# Minibinder variants against sterile alpha motif domain containing 13

The starting design is a helical minibinder of 94 residues that sits with its third and fifth helices against its target, sterile alpha motif domain containing 13 from Boreoeutheria.

Target sequence: AEVKEPCSLPMLSVDMENKENGSVGVKNSMENGRPPDPADWAVMDVVNYFRTVGFEEQASAFQEQEIDGKSLLLMTRNDVLTGLQLKLGPALKIYEYHVKPLQTKHLKNNSS

Starting binder: SPAYEYALPYPFEEVLRRIDETLERMARAPESEKRMYAVRAGMLLFNAKDNHPERLDDAIAFMERRAAELGIVDEDLDDAIDVYKEIAEEIRNQ

Computed backbone of the complex, before any changes:
């Protein structure tokens, strides 16, 4: 029953952390759709993430530069645009839609 | 401290001046150096998005106009412009 609903919205994501028993608002954030926290990712976890989200041709650049999750959280905008030797359009998308959101979410988890 | 010059909170007019300078240098550069200038241009659109999001469309339009005036035909620059047009649309539709 869980996924046969064709609403294209798989289902509202569910809570991850908690039981929301005490904090409900975060549950609406679709945990399945929000960026994961890469802090403990090994290099191949980073590579597999980018393959999964549509950057298969670019994912090997992260392996070549040995970028693990901690490194990903520390990359500056310039590191992404110039340090991975990617075409500029893909690099900008990788930064704007993935690296920055992952970093932002990580900071949010540390600020509360 | 990394080279964060493209992340500094420049006034919008300074962002445009740097775009113009970057494109002028790009137009004169050998083909092997054009990507470096396209990267710098993309960083300046990123700056405009971060520091002047309500003016991002203006920065994009300025870059397009100056590139056309300078005769620049470059796939990386075109890709960067297209990415930021998409982002600008998302900002308007938030």
């Amino acid at each position: 029953a869980e996924v046969k609903e064709p609403c294209s919205l798989p289902m509202l994501s569910v809570d991850m952390e908690n039981k929301e028993n005490g904090s409900v608002g975060v549950k609406n954030s679709m945990e399945n759709g929000r960026p994961p926290d890469p802090a403990d990712w090994a290099v191949m976890d980073v590579v597999n993430y980018f393959r999964t989200v549509g950057f298969e041709e670019q994912a090997s650049a992260f392996q070549e530069q040995e970028i693990d999750g901690k490194s990903l959280l520390l990359m500056t905008r310039n590191d992404v645009l110039t340090g991975l030797q990617l075409k500029l359009g893909p690099a900008l998308k990788i930064y704007e839609y993935h690296v920055k959101p992952l970093q932002t979410k990580h900071l949010k988890n540390n600020s509360s | 401290s990394p080279a964060y010059e493209y992340a500094l909170p420049y006034p919008f007019e300074e962002v445009l001046r740097r775009i113009d300078e970057t494109l002028e240098r790009m137009a004169r550069a050998p083909e092997s150096e054009k990507r470096m200038y396209a990267v710098r241009a993309g960083m300046l659109l990123f700056n405009a998005k971060d520091n002047h999001p309500e003016r991002l469309d203006d920065a994009i339009a300025f870059m397009e106009r100056r590139a056309a005036e300078l005769g620049i035909v470059d796939e990386d620059l075109d890709d960067a412009i297209d990415v930021y047009k998409e982002i600008a649309e998302e900002i308007r539709n938030q």

On binder helix 3, V39 and M43 cover a patch formed by target N78, L81, T82 and L88. Binder F46 lies against target R77, Y95 and E96, and binder K49 forms a salt bridge with that glutamate. Helix 5 runs from D76, hydrogen bonded to the backbone of target L88, through V83, Y84 and I87 to E90, which meets target Y97.

All structures and changes in binding here are computed predictions, with no laboratory measurement behind them. Each variant is made from the baseline, the best design up to that point, and compared with it. Mutations always refer to the binder.

1. D76L is expected to reduce affinity sharply. The aspartate on helix 5 rests against target L88 and hydrogen bonds to its backbone. Leucine is similar in size, but its side chain cannot make that bond, and the binder can no longer be placed reliably. The polar contact is probably an anchor.

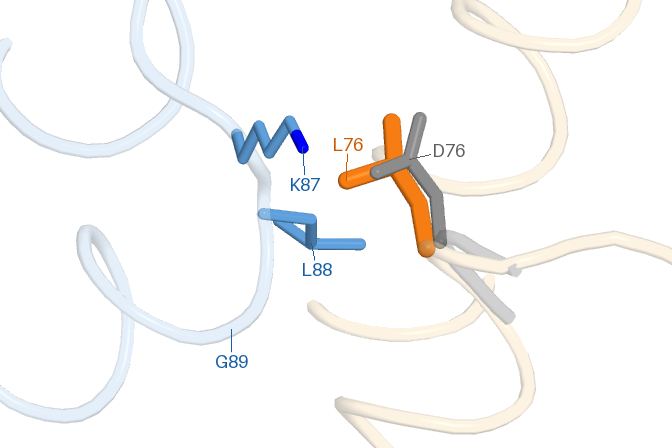
D76L overlaid on the earlier pose, with the old side chain gray, the new one orange and target K87, L88 and G89 blue. Each close-up shows one of several predicted models, with close polar atoms joined by dashes; the text goes by what most predictions agree on, which may be fewer bonds.

2. P2A leaves predicted binding about the same. Neither residue holds a steady contact from this N-terminal loop. The pose shifts, so that binder E75 gains a salt bridge with target K87 while binder Y6 loses its backbone hydrogen bond to target R77. The two changes may offset each other, and the proline stays.

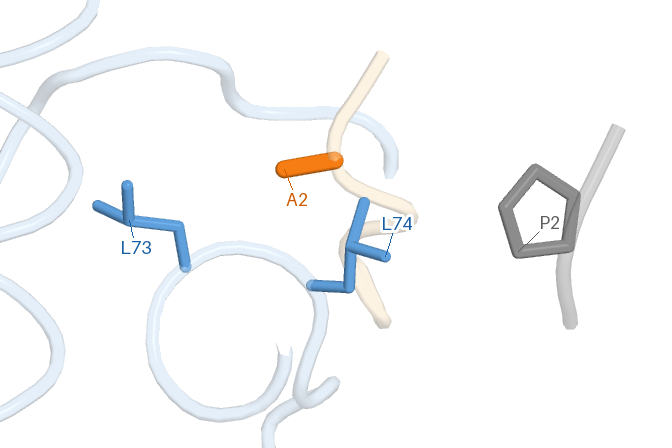
P2A, with the old binder overlaid on the new pose and target L73 and L74 drawn.

3. A80L is predicted to destabilize the complex severely. The alanine on helix 5 only grazes target L88 and L92. Leucine would suit those neighbors chemically, yet no dependable binding mode emerges, which suggests there is too little room for it.

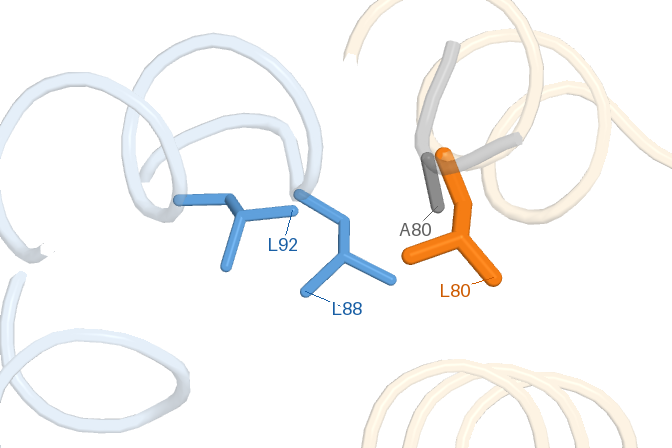
A80L with target L88 and L92.

4. With A38W, predicted binding is weaker. The alanine on helix 3 makes marginal contact with target L88, and with tryptophan the binder's placement becomes uncertain. A bulky ring here may interfere with how the binder seats around the target's L86 to L88 stretch.

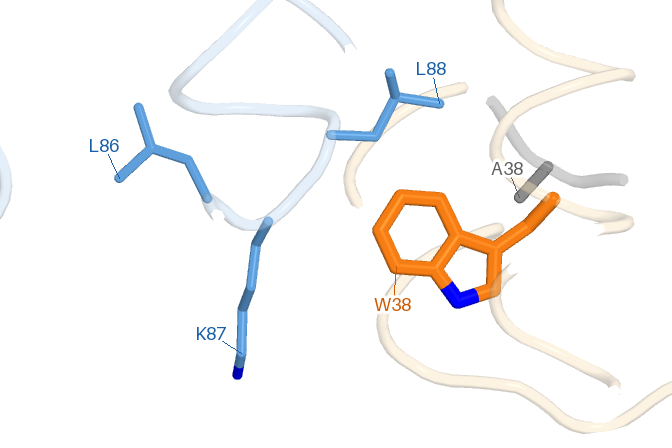
A38W with target L86, K87 and L88.

5. A7E is expected to enhance affinity. Alanine on helix 1 scarcely reaches target R77, whereas glutamate lies along the arginine and forms a salt bridge, the likely source of the gain. Elsewhere, binder E75 pairs with target K87, and the backbone hydrogen bond from binder Y6 to target R77 is lost. A7E joins the baseline.

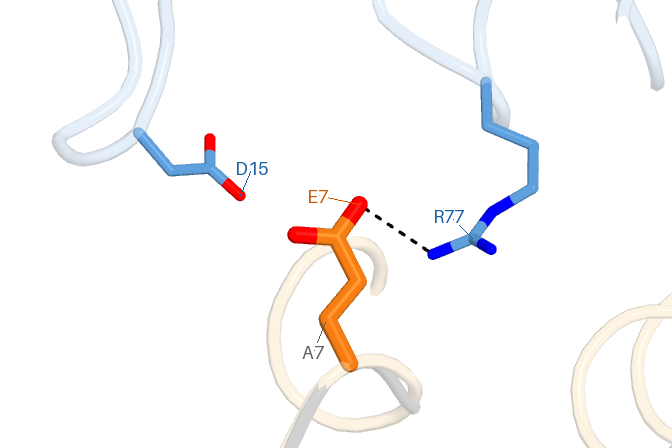
A7E, with the old binder overlaid on the new pose and target D15 and R77 drawn.

6. K49F is expected to hurt binding badly. The lysine on helix 3 forms a salt bridge with target E96. Phenylalanine offers that carboxylate no charged partner, and the variant has no well-defined position on the target. Both the lost charge and the added bulk could contribute.

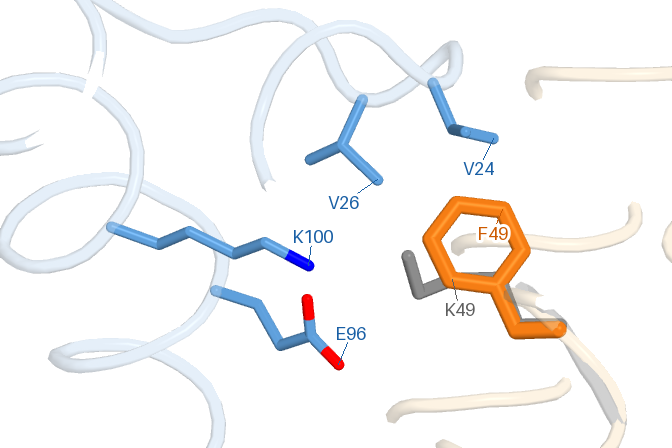
K49F overlaid on the earlier pose, with target V24, V26, E96 and K100.

7. A38F is predicted to destabilize the complex. The ring makes fuller contact with target L88 than alanine does, binder F46 gains contact with target L92, and binder D50 pairs with target R77. However, helix 5 loses the E75 salt bridge to target K87, the D79 contact with target G89 and the Y84 hydrogen bond to target E96. As with tryptophan, bulk at position 38 appears to disturb the surrounding fit.

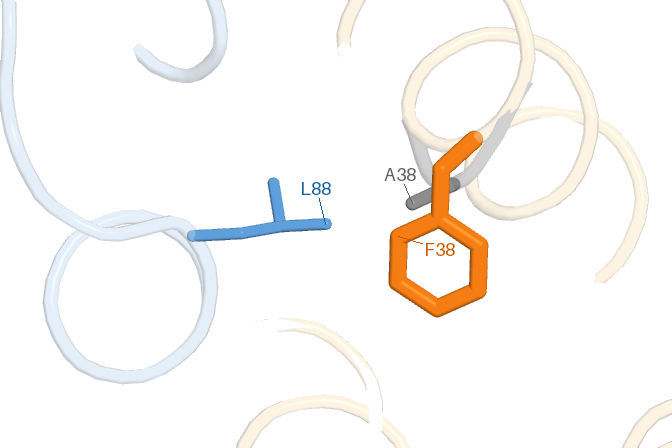
A38F with target L88.

8. Predicted binding is much weaker for D76W. The aspartate that bonds to the backbone of target L88 gives way to a large aromatic group, and no trustworthy docking results. Two hydrophobic residues of very different sizes now fare alike, pointing to the missing carboxylate as the shared cause.

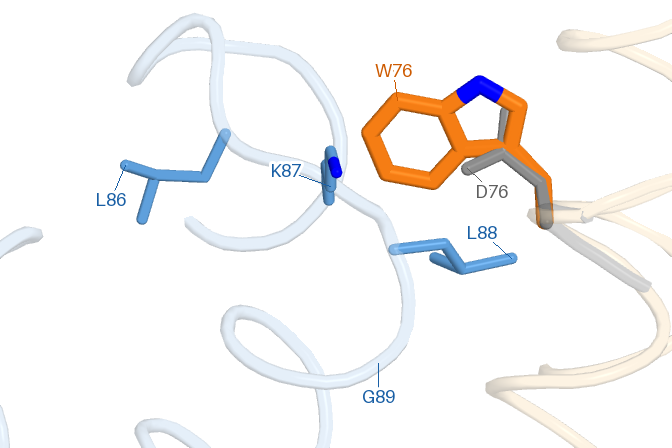
D76W overlaid on the earlier pose, with target L86, K87, L88 and G89.

9. Q94Y has no appreciable effect on predicted affinity. This is the binder's last residue, in a loop, and neither glutamine nor tyrosine keeps a lasting contact with the target. The added ring seems to have nothing to engage, and it is not kept.

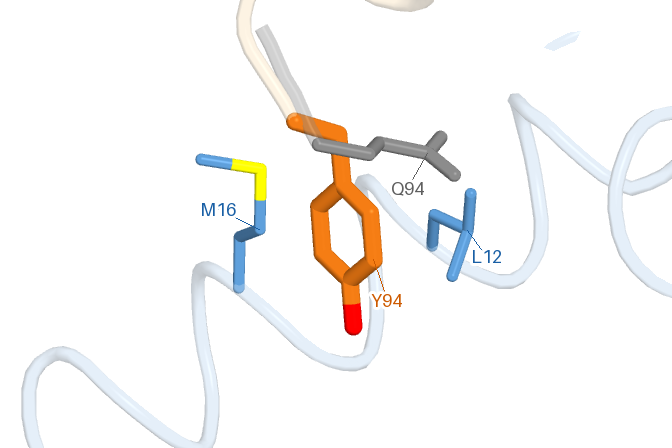
Q94Y, with the old binder overlaid on the new pose and target L12 and M16 drawn.

10. A80W is expected to reduce affinity greatly. A methyl group that just brushes target L88 and L92 is replaced by the largest side chain, and the arrangement of the complex becomes unreliable. Together with A80L, this suggests that helix 5 must approach the target too closely to admit a large residue here.

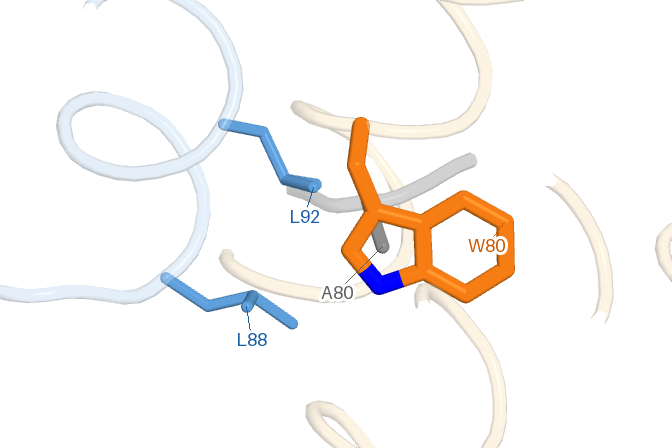
A80W with target L88 and L92.

11. M43L is expected to hurt binding. In the current baseline this helix 3 methionine rests on target R77, while leucine touches both R77 and L81 of the target. The contacts therefore do not explain the loss, although a branched side chain may fit less comfortably than a flexible one.

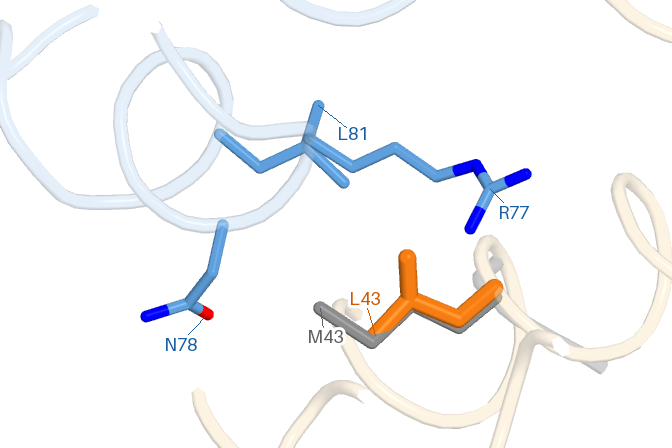
M43L with target R77, N78 and L81.

12. With Q94N, predicted binding is essentially unchanged. The shorter amide, like the original, has no consistent partner on the target. This agrees with Q94Y in suggesting that the terminal side chain matters little, and glutamine remains.

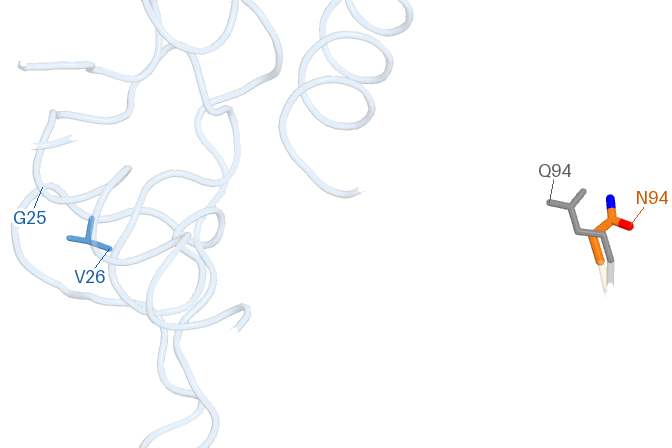
Q94N with target G25 and V26.

13. E7G is predicted to destabilize the complex strongly. The glutamate's salt bridge and packing with target R77 give way to a glancing touch, supporting the value of that charge pair. Glycine also favors helices less than glutamate or alanine does, so it may loosen helix 1.

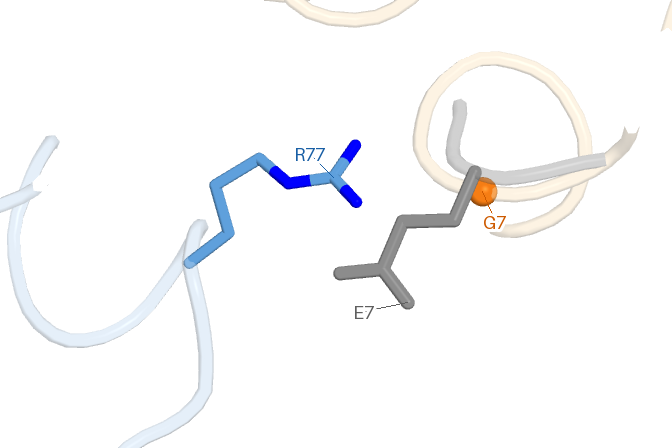
E7G, with the old binder overlaid on the new pose and target R77 drawn.

14. D50E is expected to be about neutral for affinity. The aspartate on helix 3 has no steady target contact in this baseline. The longer glutamate brings its negative charge near target E96, offering no evident benefit but apparently costing little. Aspartate is retained.

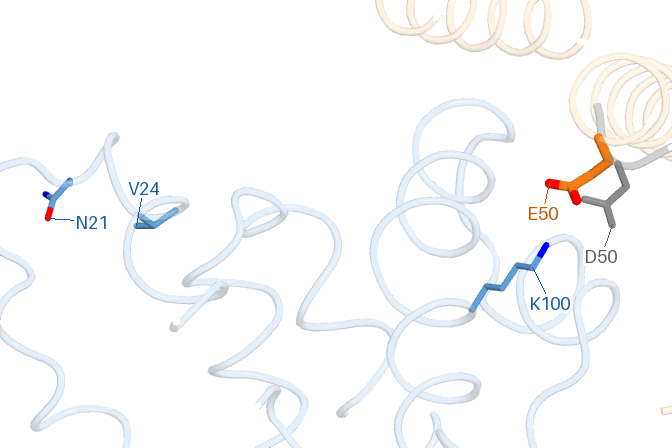
D50E with target N21, V24 and K100.

15. A80G makes predicted binding weaker. Glycine, like alanine, only skims target L88 and L92, but other helix 5 contacts disappear: binder E75 with target K87, binder D79 with target G89, and the hydrogen bond from binder Y84 to target E96. Alanine probably suits this position because it supports the helix while taking up little space.

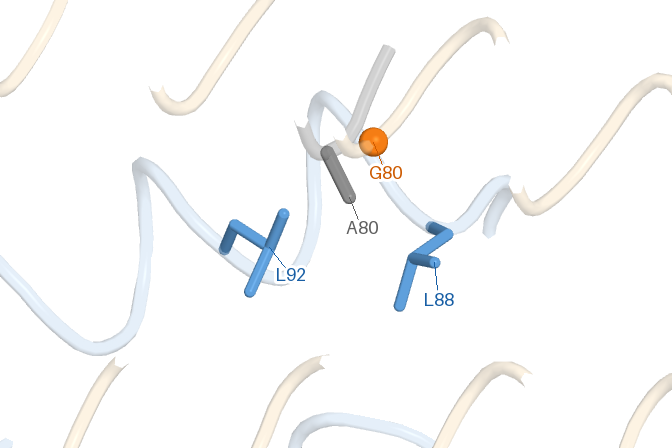
A80G with target L88 and L92.

16. D76E is predicted to stabilize the complex. Glutamate preserves both the contact with target L88 and the hydrogen bond to its backbone, while binder E75 and D79 lose their contacts with target K87 and G89, respectively. No new contact accounts for the gain, though the longer side chain may present the carboxylate at a better angle. D76E is carried forward with A7E.

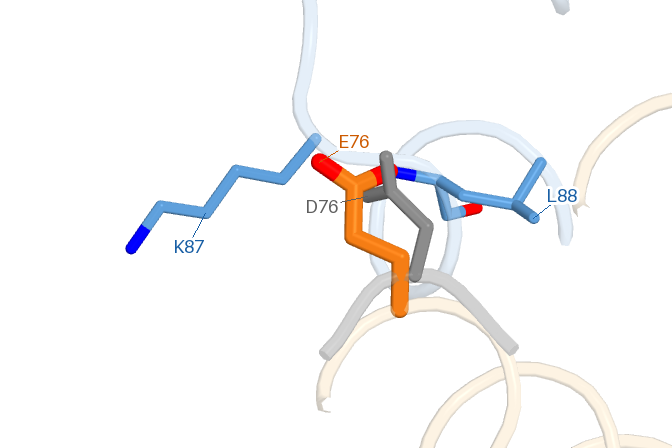
D76E with target K87 and L88.

17. Predicted binding is much stronger with F46M. From helix 3, methionine meets the same target residues as phenylalanine: R77, Y95 and E96. Since the partners are unchanged, the reason is uncertain. A slim, flexible chain may follow the surface between them better than a rigid ring. F46M enters the baseline.

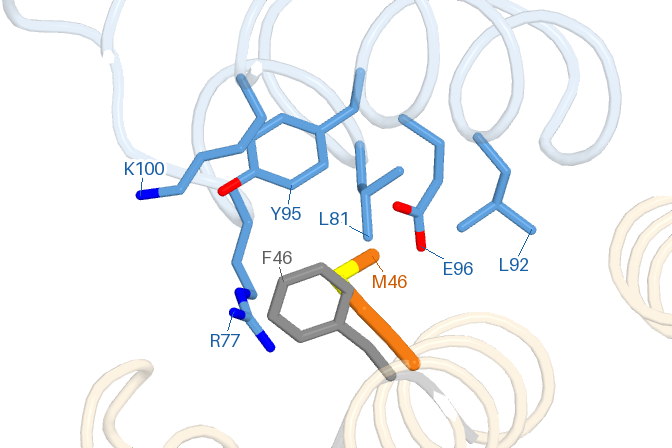
F46M with target R77, L81, L92, Y95, E96 and K100.

18. Y84K is expected to reduce affinity by a large margin. The tyrosine on helix 5 lies against target L92 and E96 and hydrogen bonds to the latter, while lysine offers only a salt bridge to that glutamate. Binder V39 and M43 also lose contact with target L88 and R77, respectively, and binder K49 comes near the like charge of target K100. New contacts of binder M46 with target L81 and binder D50 with target K100 do not compensate. A charge pair seems a poor substitute for the ring's packing, and tyrosine stays.

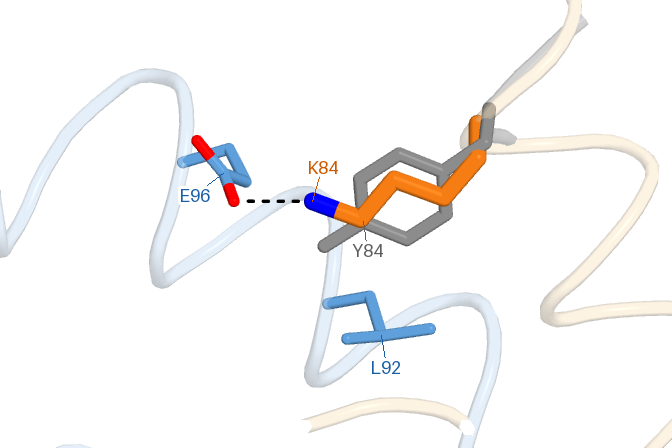
Y84K with target L92 and E96.

The best design overall is A7E/F46M/D76E. Its predicted binding is much stronger than that of the starting design, and its interface is modelled with confidence.

Final binder: SPAYEYELPYPFEEVLRRIDETLERMARAPESEKRMYAVRAGMLLMNAKDNHPERLDDAIAFMERRAAELGIVDEELDDAIDVYKEIAEEIRNQ

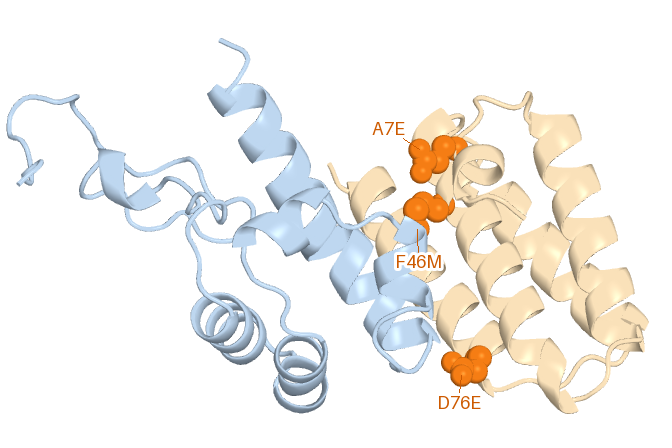
The whole final complex, with the target pale blue, the binder pale orange and the side chains of A7E/F46M/D76E as orange spheres.

Against this target, the predictions favor a closely fitted hydrophobic center. Binder V39 covers target L81, T82 and L88, and binder V83 lies over target G89, L92 and K93, although neither valine is varied here. Beside target R77, flexible methionines are preferred to leucine at binder position 43 and to phenylalanine at 46. Position 84 favors tyrosine, which both covers target L92 and hydrogen bonds to target E96.

Around that center, the predictions favor specific polar partners: glutamate at binder position 7 for target R77, lysine at 49 for target E96, and a carboxylate at 76, preferably glutamate, for the backbone of target L88. The final model also shows binder R35 bonding to the backbone of target L81 and L86, and binder D50, E86 and E90 engaging target R77, K93 and Y97, respectively, though the worth of these contacts is not established.

The changes to avoid, by these predictions, are hydrophobic replacements at binder positions 49 and 76, aromatic bulk at 38, large residues at 80, lysine in place of the ring at 84, and glycine at the helical positions 7 and 80. Alanine is the best of the residues tried at both 38 and 80, where a small side chain appears to let the binder sit close to target L88.